The target was a DUF1934 domain-containing protein from Mycoplasmopsis californica.

Target sequence: MIIKFKSIALQNGQEHIANFKAEAEFYSETIEQDGEKIDYKIISFSDPDNNLKTKIELNPKSININNNVATVQLRLKKTHNKTVVYNPHGELRFKSYLYKTKFRDNVFNFEYELLTQDNDPIGTFKIDIELVD

Starting binder sequence: SEEEKRAEELAEKVIKNPTEESWKELLDFLEKYPEQSKEAVRIFVKNNDFLFAFGVLKAVKYRFPGHKEIAQEVKDELFKELAKKMQ

Predicted structure:
Amino acid sequence: MIIKFKSIALQNGQEHIANFKAEAEFYSETIEQDGEKIDYKIISFSDPDNNLKTKIELNPKSININNNVATVQLRLKKTHNKTVVYNPHGELRFKSYLYKTKFRDNVFNFEYELLTQDNDPIGTFKIDIELVD
Amino acid sequence: SEEEKRAEELAEKVIKNPTEESWKELLDFLEKYPEQSKEAVRIFVKNNDFLFAFGVLKAVKYRFPGHKEIAQEVKDELFKELAKKMQ
């Protein structure tokens, strides 16, 4: 399958766009998370812009984006404090807020914000994903 | 420039040997040449060491204040590079 990935990041009034296609794996998995079973649709691909193997776990209320550098955790309409960036000398933790999701067939749209622990906005991200054969 | 190269060398030294001494040496240099803070941040983010990159941003804002344009440039570079890893 092919992922069509688009990201629009708004940072300090500036727009940064990532737009690519890559070979992807797409499957469903039920994962126990915080004592709750959550049904995820999972997309795995190699990001051609940063060369990181990326795994996106998609549920309308819970999204996780994972690679070797970061684990982004998003929870719908909640300030969530478990996003982590890994580096050689320790970990940095960030807050997230998932504003909305719109999932239909093989099209996944979501919008979120990342913040420092001091509530300084890192950016707002609008993600559009389409899976095609 | 020689100041640019020195900032890069000092940042690489912090990565290789992260001590109070190597950190102090970098920050003392950046206090004299605050315009080189962006170069130090580039080295840290290139090596995925966002902890020290944030440390430089804090230093420009609070340890040697009075450089608001430099602090904004450093912040913009840091947040741009961080976002690339987290999308």
């Amino acid at each position: 399958m092919i992922i069509k990935f688009k990201s629009i990041a708004l940072q300090n009034g500036q727009e940064h766009i990532a737009n690519f296609k890559a070979e992807a794996e797409f499957y469903s998995e039920t994962i126990e998370q915080d004592g709750e079973k959550i049904d995820y649709k999972i997309i795995s691909f190699s990001d051609p812009d940063n060369n990181l193997k990326t795994k996106i776990e998609l549920n309308p209320k819970s999204i996780n984006i994972n690679n070797n550098v970061a684990t982004v955790q998003l929870r719908l309409k909640k300030t969530h404090n478990k996003t982590v960036v890994y580096n050689p000398h320790g970990e940095l933790r960030f807050k997230s807020y998932l504003y909305k999701t719109k999932f239909r067939d093989n099209v996944f749209n979501f919008e979120y914000e990342l913040l420092t622990q001091d509530n300084d906005p890192i950016g707002t991200f609008k993600i559009d994903i389409e899976l095609v054969d | 420039s020689e100041e640019e190269k020195r900032a890069e060398e000092l940042a690489e030294k912090v990565i290789k040997n992260p001590t109070e001494e190597s950190w102090k040496e970098l920050l003392d240099f950046l206090e004299k040449y605050p315009e080189q803070s962006k170069e130090a941040v580039r080295i840290f983010v290139k090596n995925n060491d966002f902890l020290f990159a944030f440390g430089v941003l804090k230093a420009v804002k609070y340890r040697f204040p009075g450089h608001k344009e430099i602090a904004q440039e450093v912040k913009d570079e840091l947040f741009k590079e961080l976002a690339k890893k987290m999308q």

All structures and outcomes here were computed by a structure prediction model, and no binding was measured.

## Trial 1: F79M

The substitution F79M, in binder helix 5, came out behind the starting design in the prediction. F79 had rested against target D120, P121 and I122, with a backbone hydrogen bond to target Q11. Methionine touched Q11 and I122 but lost the rest, while binder L51 gained target G90. A flexible chain probably covered this surface less well than a flat ring. The starting design remained the incumbent.

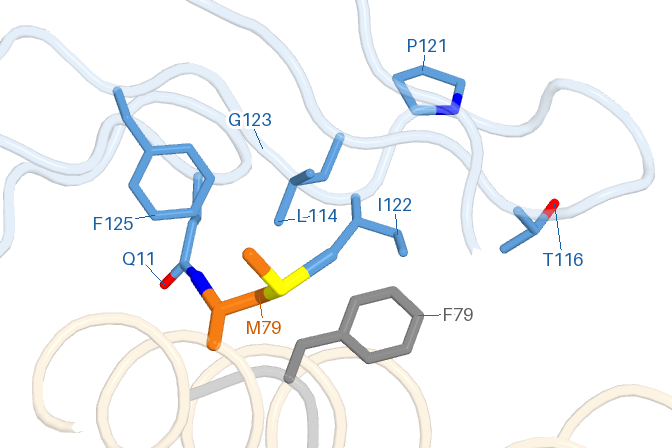
F79M, with the old side chain in gray, the new one in orange and target residues, including Q11, P121 and I122, in blue. The close-ups each come from a single predicted structure, whose polar contacts are dashed; only those that persist from model to model count as bonds in the text.

## Trial 2: A83T

A83T, also in helix 5, scored above the incumbent and was carried forward. Threonine kept alanine's contact with target F125 and added a hydrogen bond to target Q11. Elsewhere, binder D76 settled against target N12, and binder M86 reached target A70. With both a methyl and a hydroxyl group, threonine seemed suited to a site between an aromatic ring and a polar amide.

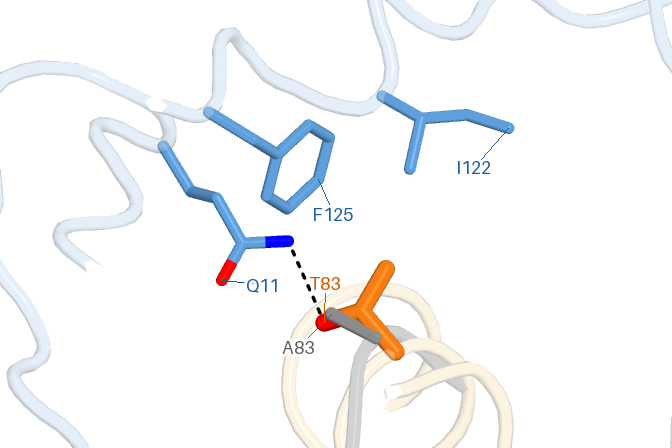
A83T beside target Q11, I122 and F125.

## Trial 3: L51V

In helix 4, L51V was predicted to be harmful, so leucine stayed. L51 had lain against target H89 and L92; valine kept L92 and exchanged H89 for N87 and G90. Valine is shorter and less favorable in a helix, and either property may have mattered, but the contacts alone did not explain the result.

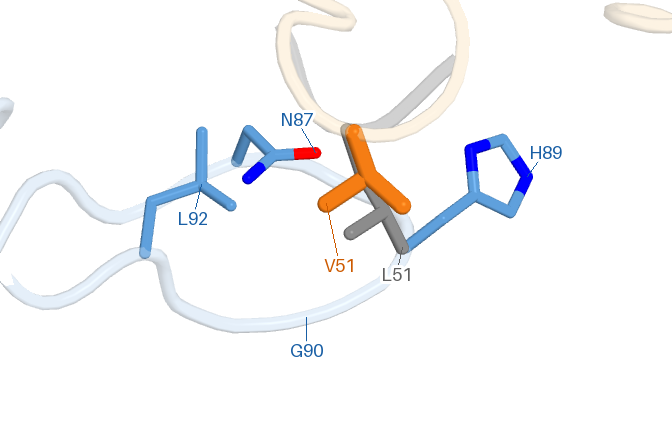
L51V with target N87, H89, G90 and L92.

## Trial 4: D76E

The helix 5 substitution D76E scored below the incumbent and was dropped. Aspartate had both touched target N12 and hydrogen-bonded to it. Glutamate stayed in contact without the bond, and binder K80 lost target H16. Since the charge was unchanged, the extra methylene probably carried the carboxylate out of bonding position.

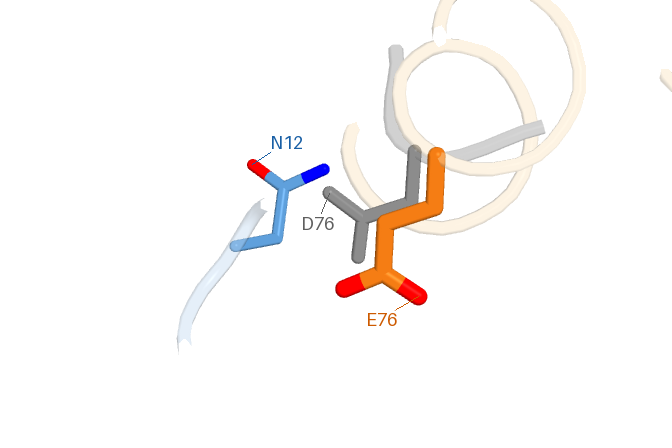
D76E next to target N12.

## Trial 5: M86Q

M86Q, at the end of helix 5, came out far behind in the prediction and was not kept. Methionine had nestled among target A70, V72, V85 and L114, whereas glutamine met L114 and F125. Neighboring contacts shifted too: binder L82 traded target V85 for I122, binder D76 loosened against target N12, and binder F79 and T83 leaned on target Q11, although F79 lost its backbone hydrogen bond there. The likely cost was placing a polar amide in a hydrophobic patch.

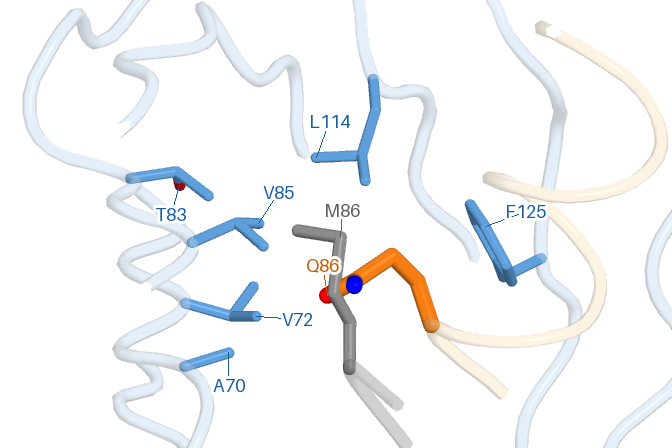
M86Q among target A70, V72, V85, L114 and F125.

## Trial 6: D49E

D49E, in the binder loop before helix 4, was predicted to be helpful and joined A83T in the incumbent. Glutamate preserved aspartate's hydrogen bond to target H89 and also lay against target P88. The longer side chain apparently reached more of this target loop while offering the same acidic group.

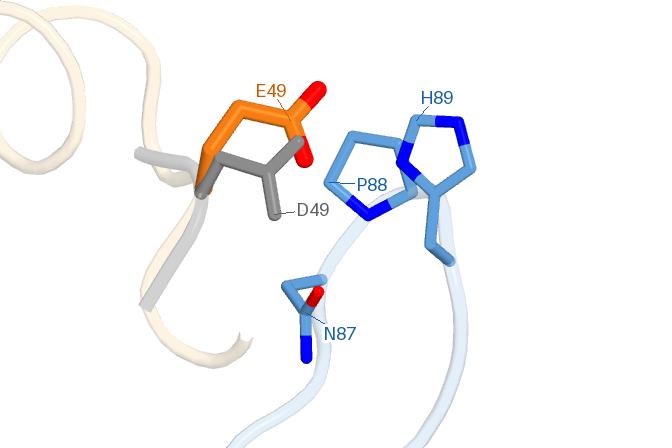
D49E alongside target N87, P88 and H89.

## Trial 7: L51Y

The design with L51Y scored below the incumbent and was set aside. Leucine at this helix 4 position had been in contact with target N87, H89, G90 and L92, but tyrosine only grazed N87, H89 and L92. Its large, rigid ring may have been unable to settle where leucine fitted.

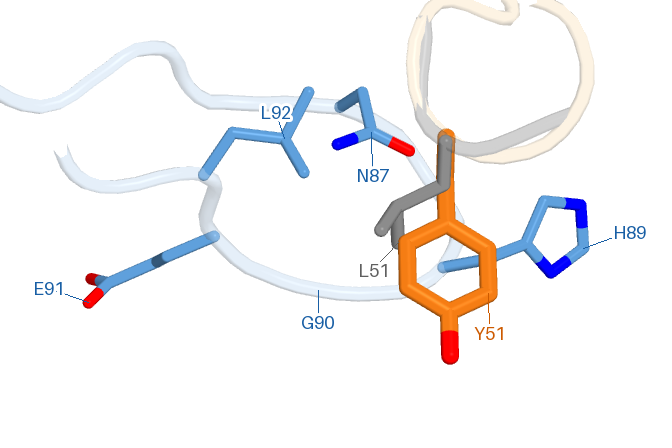
L51Y near the target stretch from N87 to L92.

## Trial 8: F79Y

F79Y came out about level with the incumbent, which kept phenylalanine. Tyrosine retained the backbone hydrogen bond to target Q11 and the contact with target I122, and added a hydrogen bond to target D120. Preserving the ring seemed sufficient. The new bond brought no clear benefit, perhaps because polar groups must give up water to pair with each other.

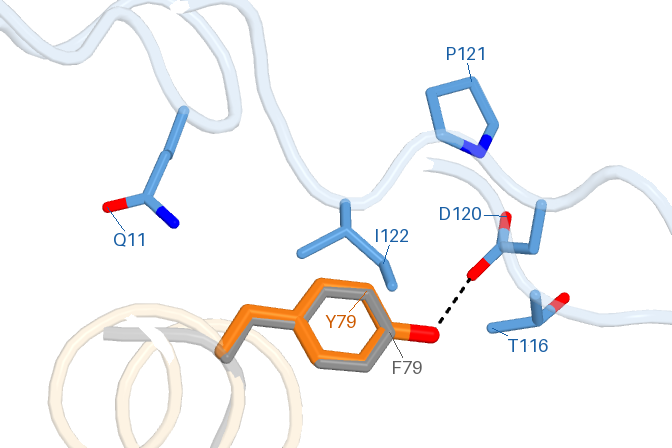
F79Y with target Q11, D120 and I122.

## Trial 9: L51I

L51I was predicted to be harmless but no improvement, and the incumbent stood. Isoleucine kept target N87, G90 and L92 and lost H89, while binder F50 gained a backbone hydrogen bond to target N87. Valine had touched the same residues and fallen behind, which suggested that a leucine-sized aliphatic side chain mattered more here than reaching H89.

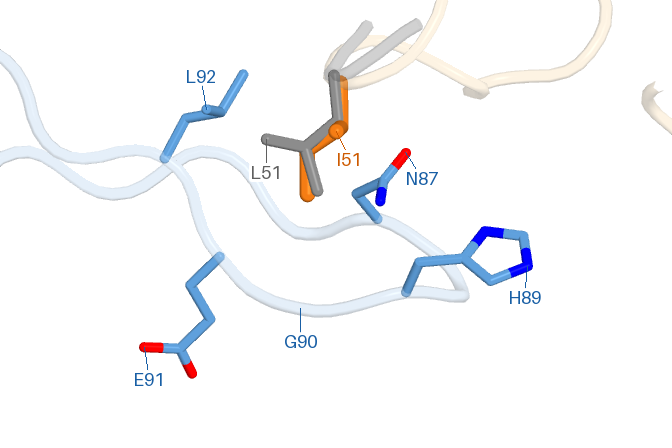
L51I beside target N87, H89, G90 and L92.

## Trial 10: M86N

With M86N, the design scored far below the incumbent and was discarded. Methionine had contacted target A70, V72, V85 and L114; with asparagine, the model could not place the binder reliably, so no new contacts could be read. Together with M86Q, this suggested that the hydrophobic patch tolerated polar amides poorly.

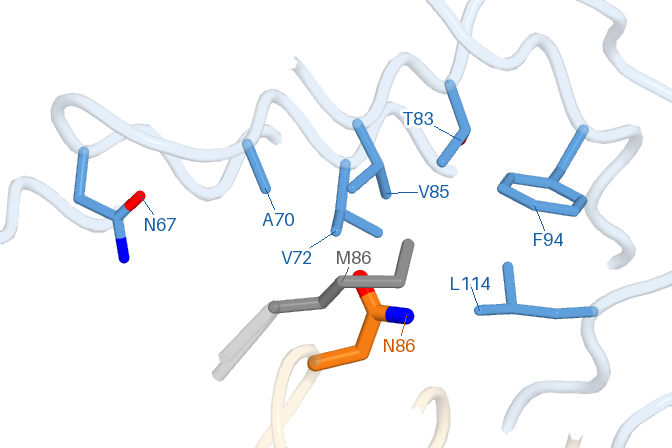
M86N shown with target A70, V72, V85 and L114.

## Trial 11: M86L

M86L came out ahead in the prediction and entered the incumbent. Leucine kept target V85 and gained F125, while giving up A70, V72 and L114. Binder E49 drew against target H89, and binder F79 against target Q11 and T116, losing its backbone hydrogen bond to Q11. Binder L51 and D76 eased away from target H89 and N12, respectively. Unlike the amides, leucine kept the site nonpolar, though its advantage over methionine may have come partly from these wider shifts.

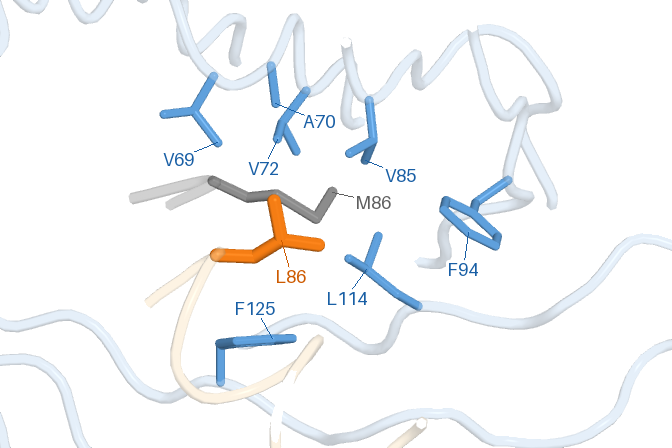
M86L amid target A70, V72, V85, L114 and F125.

## Trial 12: F79M

F79M, now made on the design carrying D49E, A83T and M86L, was predicted to be harmful and was not adopted. Phenylalanine had spanned target Q11, T116, D120, P121 and I122. Methionine held Q11, T116 and I122 but let go of D120 and P121, and a new contact between binder F54 and target T116 did not compensate. As in trial 1, the ring's breadth appeared to matter.

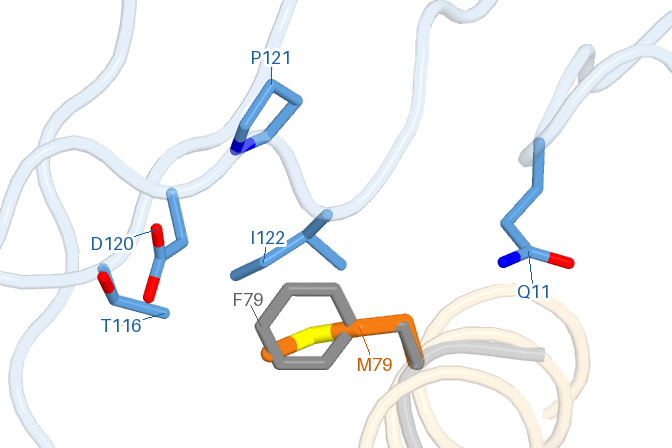
F79M with target Q11, T116, D120, P121 and I122.

## Trial 13: E49K

The charge reversal E49K scored far below the incumbent, so glutamate stayed in this loop. Lysine still touched target H89 and hydrogen-bonded to it, but lost target P88. That modest change hardly explained so large a drop. A preference for an acidic partner was plausible, particularly if H89 carried some positive charge.

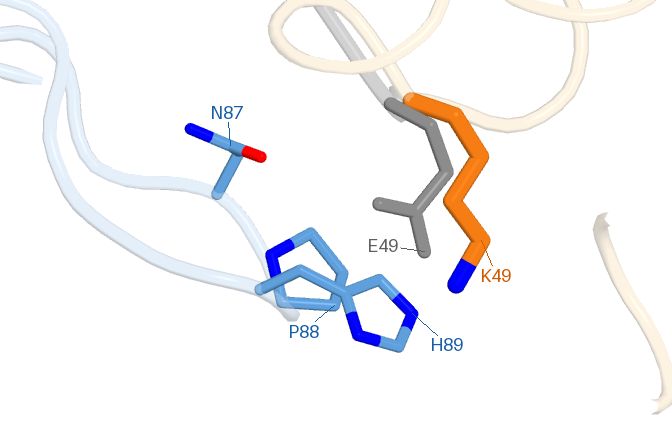
E49K next to target N87, P88 and H89.

## Trial 14: K80F

In helix 5, K80F scored about the same as the incumbent and was not carried forward. Lysine had lain along target H16, while phenylalanine met target Q14 instead. That such different side chains fared alike suggested that this position contributed little specific recognition.

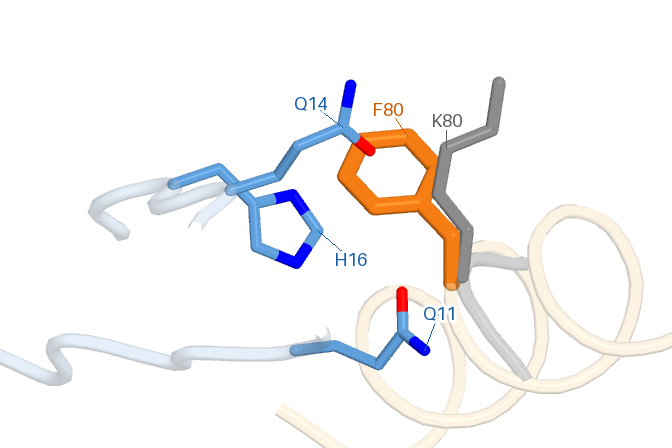
K80F near target Q11, Q14 and H16.

## Trial 15: Q87N

Q87N, at the binder's C-terminus, was predicted to be neutral, and glutamine was retained. Binder Q87 had touched target S7, A9, H16, A18 and F125, hydrogen-bonding to the S7 side chain and to the backbones of S7 and H16. Asparagine kept only the A9 contact and the bonds to the S7 side chain and H16 backbone. Those may have been the useful interactions, or the terminal residue may simply have mattered little.

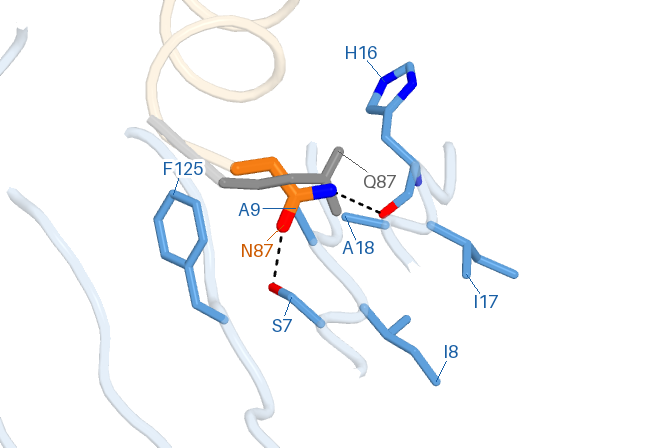
Q87N against target S7, A9, H16, A18 and F125.

## Trial 16: F79I

F79I came out far behind the incumbent in the prediction and was rejected. Isoleucine reached target Q11 and I122 but not T116, D120 or P121, which the ring had also covered. Binder K75 lost its salt bridge to target D120, and binder Q87 lost close contact with target A9 and H16. A shorter, beta-branched side chain seemed to disturb the seating of helix 5 well beyond its own site.

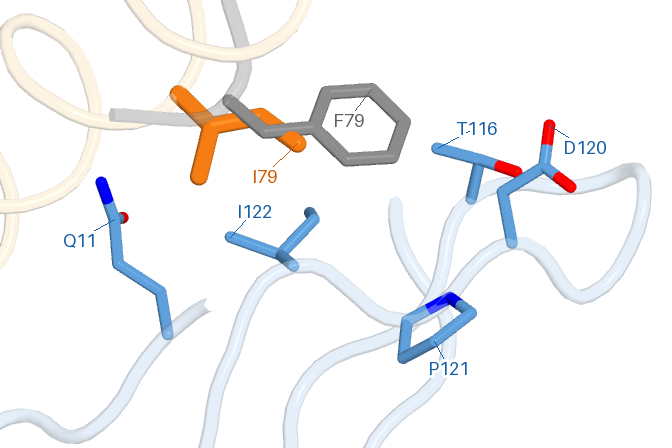
F79I beside target Q11, T116, D120, P121 and I122.

## Trial 17: N48Q

N48Q, in the loop before helix 4, scored roughly level with the incumbent, which was left unchanged. Asparagine and glutamine both merely brushed target N87 and P88. The position appeared too peripheral for an extra methylene to make a difference.

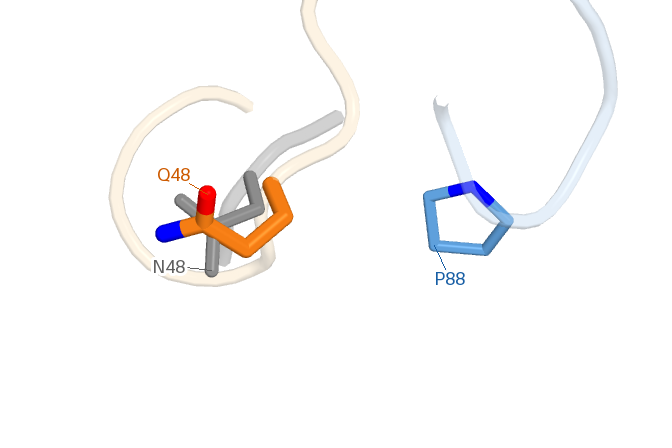
N48Q near target P88.

## Trial 18: F79L

The substitution F79L was predicted to be very harmful, and phenylalanine stayed. Where the ring had covered target Q11, T116, D120, P121 and I122, leucine made only glancing contact with Q11, P121 and I122. Binder L86 gained target L114 without offsetting the loss. As with methionine and isoleucine, hydrophobicity alone apparently could not replace an aromatic ring.

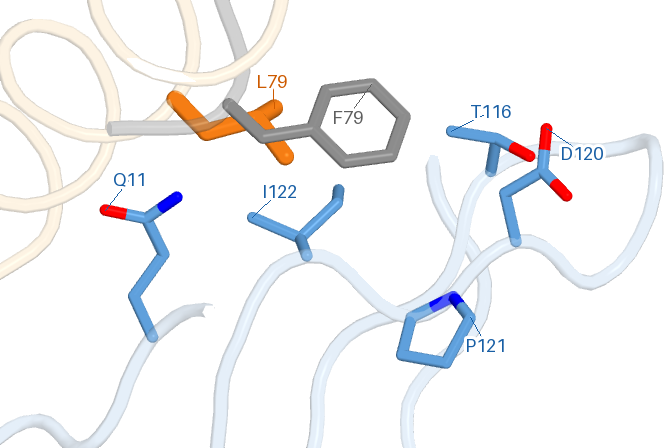
F79L among target Q11, T116, D120, P121 and I122.

## The final design

The best design combined A83T, D49E and M86L. It scored far above the starting design, and its interface was predicted with confidence.

Final binder sequence: SEEEKRAEELAEKVIKNPTEESWKELLDFLEKYPEQSKEAVRIFVKNNEFLFAFGVLKAVKYRFPGHKEIAQEVKDELFKELTKKLQ

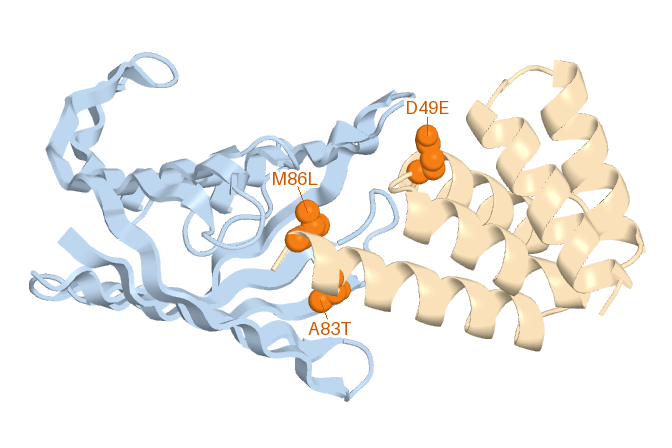
The whole final complex, with the target in pale blue, the binder in pale orange and the side chains changed by D49E, A83T and M86L as orange spheres.

## What the predictions favored

Along binder helix 5, the predictions favored an aromatic ring at position 79, spread over target Q11, T116 and D120 to I122. Phenylalanine and tyrosine fared alike, whereas methionine was worse, and leucine and isoleucine much worse. At binder position 83, threonine was preferred to alanine; in the final model it touched target Q11 and F125, with its hydrogen bond now going to the backbone of target I122. Binder position 86 needed a hydrophobic side chain near target V85 and F125, with leucine ahead of methionine.

Around helix 4, the predictions favored an acid at binder position 49, preferably glutamate, facing target P88 and H89. Binder position 51 suited leucine or isoleucine against target L92. Binder P18 and F52 also met target H89, binder F54 and L82 met target F94, and binder K75 paired with target D120, but these positions were never varied. Binder positions 48, 80 and 87 each tolerated the substitution tried.

The binder changes to avoid, according to the predictions, were above all a non-aromatic residue at 79, a polar amide at 86 and lysine at 49. Less costly, but still unfavorable, were valine or tyrosine at 51 and lengthening the aspartate at 76.